User: What chemical problem does a binder face on this fimbrial protein from Yersinia ruckeri?

Target sequence: YKRRGCTMNTPSVKLSFGTVQASKFSRVKSTSQPSTVDKIRLNCDPETSYFLTIKGKGVASHPDILELDQTSEASGIGVQLEAGDSSKDYQKMILNEETYMHKTGNNGSVTNRHIDIRARYFQTENKITPGTANASATFIITYQ

Starting design, a 75-residue minibinder: MRRYRVVVGEGLDDPKSLLVTLFTNGESSDPDRLRRHFNSQVALAREIKAEYPRYRGRIFLVDAETGEQELLFEQ

In silico complex, binder last:
């Protein structure tokens, strides 16, 4: 069994939405346009599988939707997180669950990779209260 | 009024686990909102450490205008 690993040189991720109007949300499960994209950059050994786990508190009625930070004024929305292993193929992320991203090839060289991260606001309740809407999560990369 | 953020910083000192934190940061001048968010983040940090024993769970108070940081919590 080969020893495998990755190193990471991205200390944090910042995603921005700008102003999103409550009128853009028509019902529970409505989503906003995506945030700006940011990247988690990795350098991985050959034959290395890496995984992403996003730790955060989910909304009770929608456990994969991240609760807003307690500093937020808005209510009735949360944050849907999406990730792709490149600028393509974004998938909806499940909170607090390890998700396979990619396995590097067997070419003998360290491989530069990135995971692209974006978010959307997600309507969790019939009534939305407007205001500031911010969220926080911890991204953990594991490998084998 | 002075506005602050409670920010989770770099967390894992483990060569097999890497940490990236945060995409949006709520700022506030309300001490009660900041304290509630801080307490919520401490609770999350403790949950993560139970699964990842080398997780340090650093949490900072950051001045929203100057960017100056003060470490509030680590494990």
């Amino acid at each position: 069994y080969k020893r495998r690993g990755c190193t990471m040189n991205t200390p944090s991720v910042k995603l921005s939405f700008g102003t999103v109007q409550a009128s853009k949300f028509s019902r529970v499960k409505s989503t906003s346009q995506p945030s700006t994209v940011d990247k988690i950059r990795l350098n991985c050994d050959p034959e290395t599988s890496y995984f992403l786990t996003i730790k955060g508190k989910g909304v009770a009625s929608h456990p994969d939707i991240l609760e807003l930070d307690q500093t937020s004024e808005a209510s009735g929305i949360g944050v849907q997180l999406e990730a792709g292993d490149s600028s393509k193929d974004y998938q909806k992320m499940i909170l607090n669950e390890e998700t396979y991203m990619h396995k590097t090839g067997n070419n003998g060289s360290v491989t530069n990779r990135h995971i692209d991260i974006r978010a959307r606001y997600f309507q969790t309740e019939n009534k939305i209260t407007p205001g500031t809407a911010n969220a926080s999560a911890t991204f953990i990369i594991t490998y084998q | 009024m002075r506005r602050y953020r409670v920010v989770v910083g770099e967390g894992l000192d483990d060569p097999k686990s890497l940490l990236v934190t945060l995409f949006t940061n709520g700022e506030s001048s309300d001490p009660d909102r900041l304290r509630r968010h801080f307490n919520s983040q401490v609770a999350l940090a403790r949950e993560i450490k139970a699964e990842y024993p080398r997780y340090r769970g650093r949490i900072f108070l950051v001045d929203a205008e100057t960017g100056e940081q003060e470490l509030l919590f680590e494990q």

Model: The site combines strand backbone that needs hydrogen-bond partners, hydrophobic side chains that need covering, and polar loops. The starting binder pairs its second strand with the target's F139 and I141, while its first helix lies against the target's D69 to S72 and K55. All structures and binding effects here are computed, and none is measured.

User: The binder's H37 rests against the target's D69 and T71, and its I48 against K55 and T138. Up, down or flat: how does H37R+I48Y affect predicted binding?

Model: Down, by a lot. No reliable complex emerges, so there are no new contacts to read. Either longer side chain might crowd the helix face, but their effects cannot be separated.

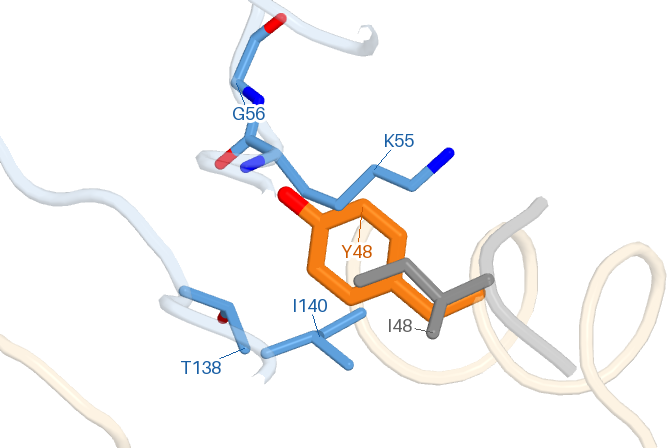
I48Y near the target's K55, T138 and I140, with the old side chain gray, the new one orange and target residues blue. Dashes in these pictures mark polar contacts in a single prediction; the description keeps to bonds found in a majority of the models.

User: G26, in a binder loop, only grazes the target's D69, T71 and N134. If G26Y were the only difference from the starting design, would predicted binding remain the same?

Model: No, it would fall sharply, leaving no trustworthy pose. The loop may need glycine's backbone freedom, or lack room for a ring.

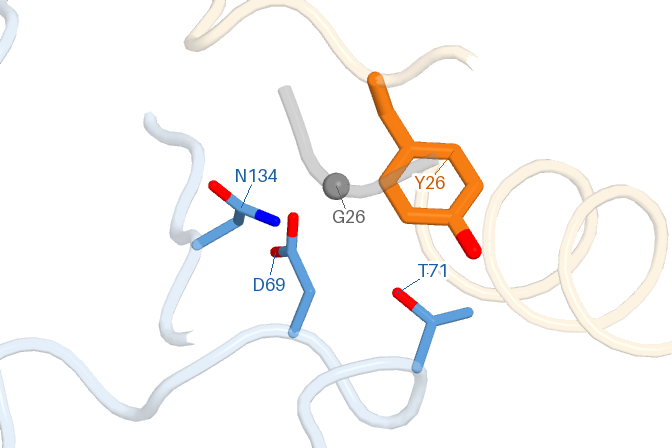
G26Y beside the target's D69, T71 and N134.

User: L18, on the binder's second strand, touches the target's T7 and M8 and pairs with the I141 backbone. Does L18Q hold on as well in the model?

Model: Yes, about as well, so the starting design stays. Glutamine loses T7 but keeps M8 and the backbone pairing. A flexible side chain of similar size apparently serves here, even with a polar tip.

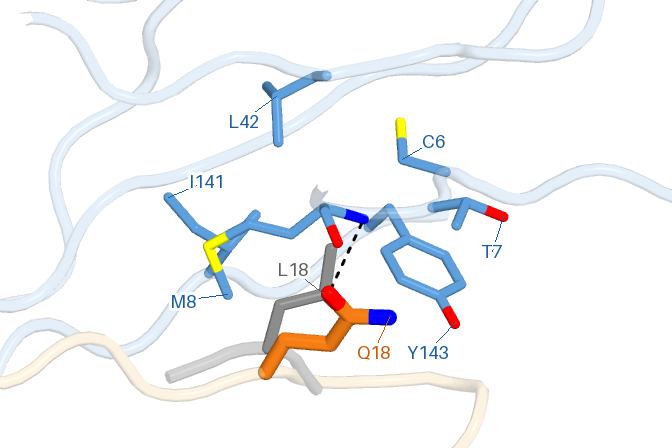
L18Q among the target's T7, M8 and I141.

User: The binder's T21, on that strand, skims the target's P11 to V13, A137 and T138, while H37 meets D69 and T71. Should T21R+H37F be considered a predicted gain of binding?

Model: Yes, a large one, and it becomes the best design so far. R21 forms backbone hydrogen bonds with the target's P11 and V13, touches A137 and hydrogen-bonds to T138, which the binder's E10 now also engages. F37 keeps histidine's partners. Better strand anchoring and a more hydrophobic ring could both help, but neither mutation can claim the credit alone.

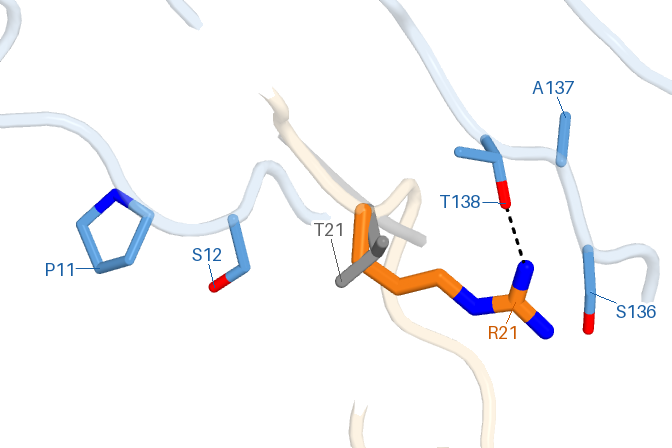
T21R beside the target's P11, A137 and T138.

User: R33, on the binder's helix, leans on the target's T71 and hydrogen-bonds to the S72 backbone. Does R33F improve predicted recognition?

Model: No, recognition worsens greatly, and the binder has no dependable placement. Phenylalanine cannot donate a hydrogen bond, so it probably removes a tether to this polar loop.

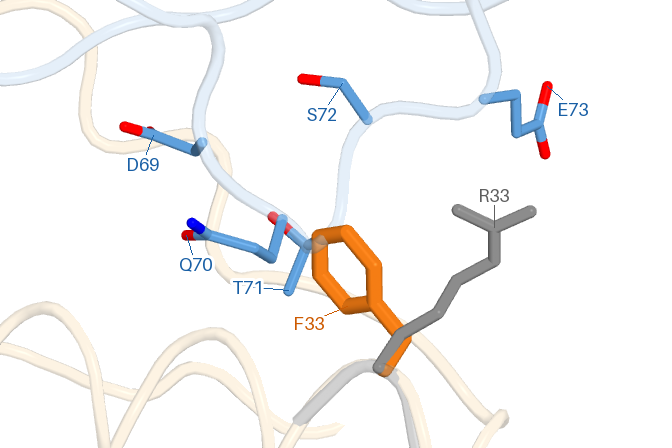
R33F laid onto the earlier design's pose, near the target's Q70, T71 and S72.

User: The binder's R21 bonds with the target's P11, V13 and T138 and touches A137. In which direction does R21L push predicted binding?

Model: Steeply downward. L21 touches the target's T10 to V13 and I40 and pairs with F139, much as the binder's V20 did, while E10 loses T138. This suggests the strand slips by one residue to bury the leucine. A polar side chain at 21, whether threonine or arginine, may help keep it in register.

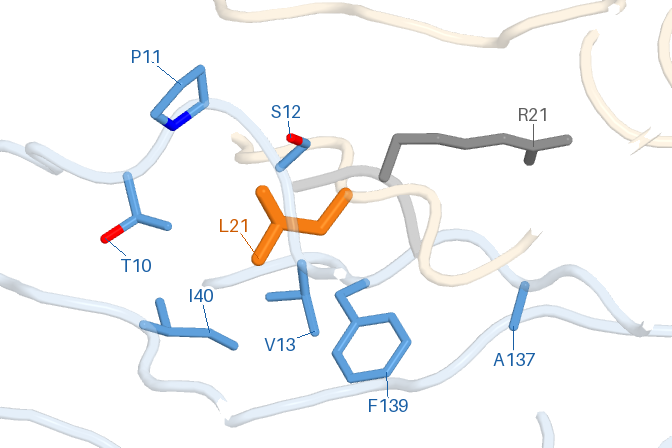
R21L among the target's T10 to V13, I40 and F139.

User: The binder's F37 covers the target's D69 and T71. Is predicted binding up, down or flat with F37V?

Model: Far down. Valine touches the target's D69 and Q70 but misses T71, and the binder's E10 loses T138. Histidine and phenylalanine both reach T71, so valine is probably too short, and its branched shape also suits helices poorly.

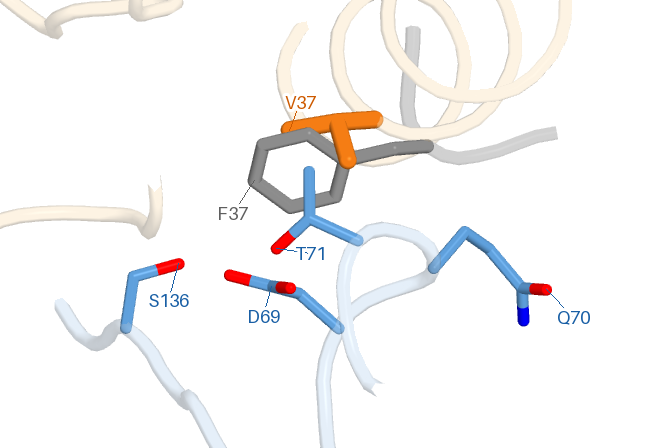
F37V beside the target's D69, Q70 and T71.

User: L22, just past the binder's strand, nestles among the target's V13, L15, S136, A137 and F139 and pairs with the A137 backbone. With L22F alone, would modelled binding remain the same?

Model: No, it would drop a long way. The ring makes only glancing contacts, the backbone bond goes, and the binder's E10 and L19 both leave the target's T138. The pocket seems too tight for phenylalanine.

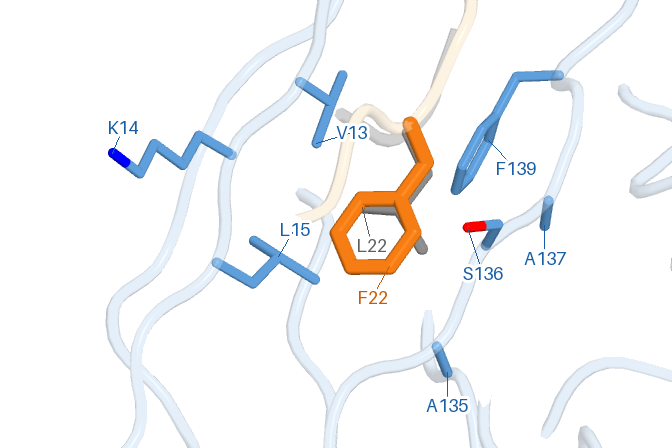
L22F near the target's V13, L15, A137 and F139.

User: In the best design so far, the binder's L18 touches the target's C6, T7, M8 and Y143 and pairs with I141. Is L18Y expected to hold on as well?

Model: No, much less well. Tyrosine merely brushes the target's I141 to Y143, and the I141 pairing disappears. Since glutamine is tolerated in the starting design, the trouble is likelier the rigid, bulky ring than polarity.

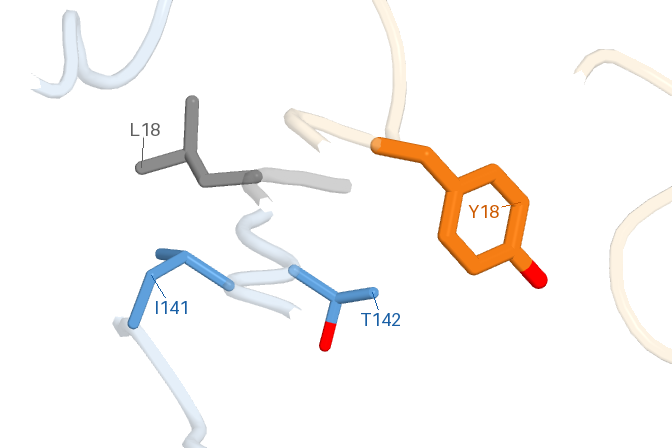
L18Y near the target's I141 and T142, with the old binder laid onto the new pose.

User: S17, on the binder's strand, has only faint contact with the target's I140 to Y143. Does S17A count as a predicted gain of binding?

Model: Yes, it gains, and this is now the best design so far. Alanine's contacts are just as faint, while the binder's R21 loses the target's A137 and L22 loses F139. The contacts do not explain the improvement.

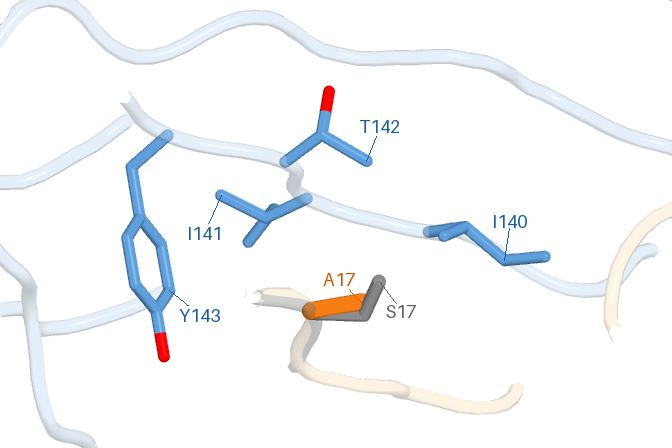
S17A alongside the target's I140 to Y143.

User: The binder's loop residue K16 sits near the target's like-charged R3, and R33 still holds T71 and S72. Does K16N+R33F improve recognition in the model?

Model: No, it is far worse, with no credible pose. Asparagine should ease the repulsion, but R33F is already very damaging alone, so the effect of K16N remains unknown.

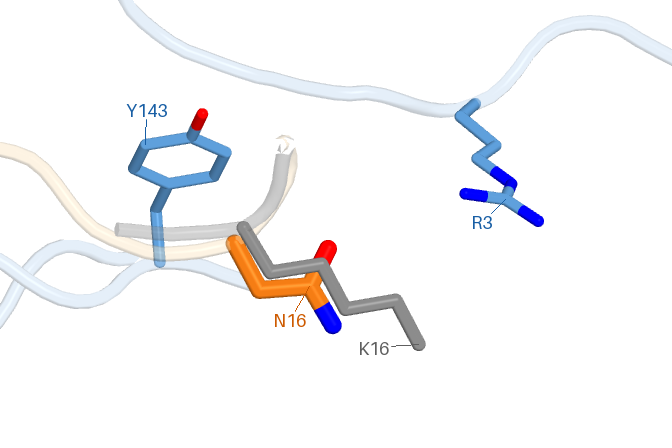
K16N near the target's R3 and Y143.

User: Y52, in the loop after the binder's helix, lies against the target's I140. Which way does Y52A push computed binding?

Model: Strongly downward, and the complex cannot be placed with confidence. Alanine probably leaves the hydrophobic I140 uncovered, and the ring may also support the binder's own fold.

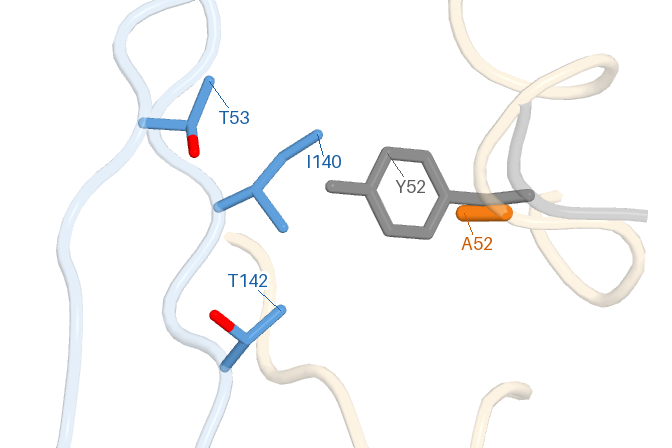
Y52A near the target's T53, I140 and T142.

User: The binder's V20, in mid-strand, touches the target's M8, S12 and I40 and pairs with F139. Up, down or flat for V20T in the prediction?

Model: Up, making it the best design so far. Threonine keeps M8, I40 and the F139 pairing and adds hydrogen bonds to the backbone of the target's T10, P11 and S12, although the binder's R21 loses its bond to P11. With valine's shape plus a hydroxyl, it plausibly suits a pocket that is greasy on one side and polar on the other.

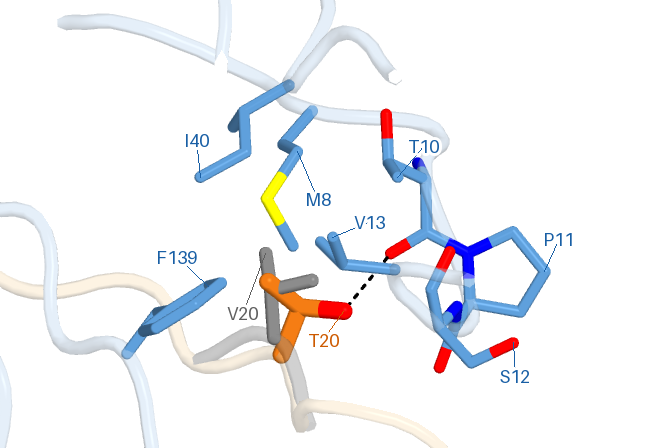
V20T among the target's M8, T10 to S12, I40 and F139.

User: E10, on the binder's first strand, hydrogen-bonds to the target's T138, and the loop residue F23 rests on K14 and pairs with V13. Would E10R+F23N leave predicted binding the same?

Model: No, it would decrease greatly. R10 touches the target's P11 instead of T138, and N23 keeps the V13 backbone bond but loses K14. Either the missing hydrogen bond or the missing ring over lysine's carbon chain could be responsible.

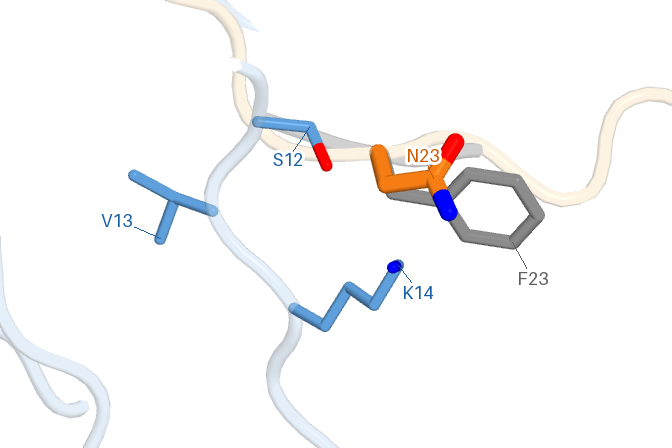
F23N beside the target's S12, V13 and K14.

User: With A17 and T20 in the binder, F37 still covers the target's D69 and T71. Does F37V hold on as well in this background?

Model: No, its predicted hold is much weaker. Valine again trades the target's T71 for Q70, and the binder's T24 loses a hydrogen bond to D69. A new bond from the binder's Q41 to the target's S136 evidently does not compensate, which supports the need for reach at 37.

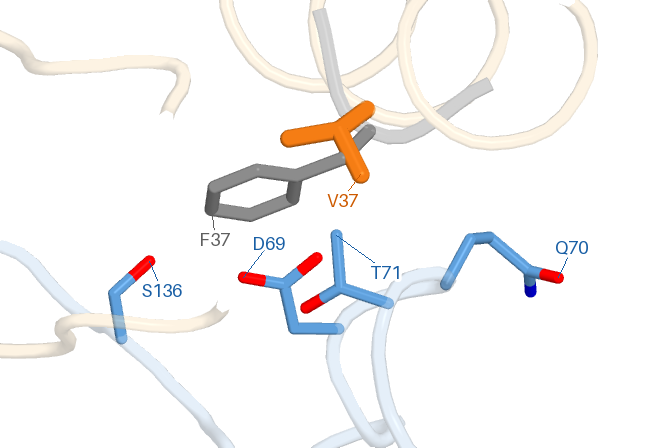
F37V near the target's D69, Q70, T71 and S136.

User: L19, on the binder's strand, sits against the target's T138. Should L19Q be considered a gain of binding in the model?

Model: No, it is a heavy loss. Glutamine gives up T138 and only skirts the target's M8, F139 and I140. Neighbouring strand residues point opposite ways, so 19 may need to be hydrophobic even though 18 accepts glutamine.

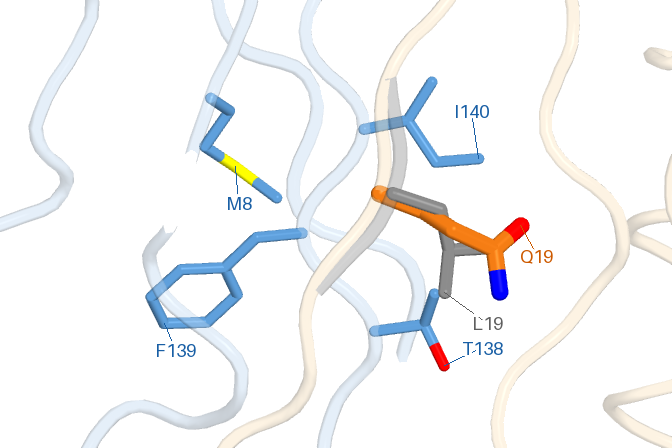
L19Q near the target's M8, T138, F139 and I140.

User: L34, on the binder's helix, hardly reaches the target's T71. Does L34H improve predicted recognition?

Model: No, recognition worsens greatly. Histidine is equally peripheral, yet the binder's E10 loses the target's T138 and F23 loses K14. Such distant effects suggest that leucine helps hold the binder's own shape.

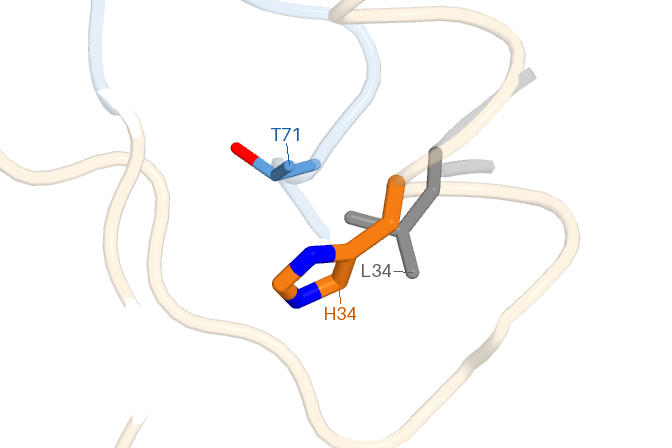
L34H near the target's T71.

User: Which design comes out best overall?

Model: The one carrying S17A+V20T+T21R+H37F. It is predicted to bind far better than the starting design, with a confidently modelled interface.

Final sequence: MRRYRVVVGEGLDDPKALLTRLFTNGESSDPDRLRRFFNSQVALAREIKAEYPRYRGRIFLVDAETGEQELLFEQ

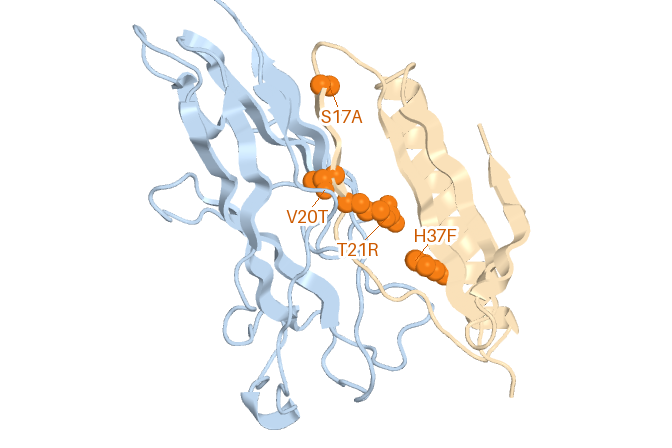
The final complex, with the target pale blue, the binder pale orange and side chains that differ from the start as orange spheres.

User: What does this target want from a binder?

Model: The predictions favor a strand held in register, with binder residues 18 to 23 bonding to the backbone of the target's I141, F139, A137 and V13. Along it they favor leucine or glutamine at 18, leucine at 19 and 22, threonine at 20 to serve both sides of its pocket, and arginine at 21 to reach the target's T138. Alanine is preferred to serine at 17, for unclear reasons.

Elsewhere in the binder, they favor R33 as a hydrogen-bond donor and F37 as a broad cover for the target's D69 to S72 loop, Y52 over the target's I140, and G26 and L34 left intact. The binder's E10 and F23 seem worth keeping, though they are only changed together. Its E47 and E51 form salt bridges with the target's K55, but their value is untested.

The predictions disfavor aromatic rings at binder positions 18, 22, 26 and 33, leucine at 21, polar replacements at 19 and 34, and short side chains at 37 and 52.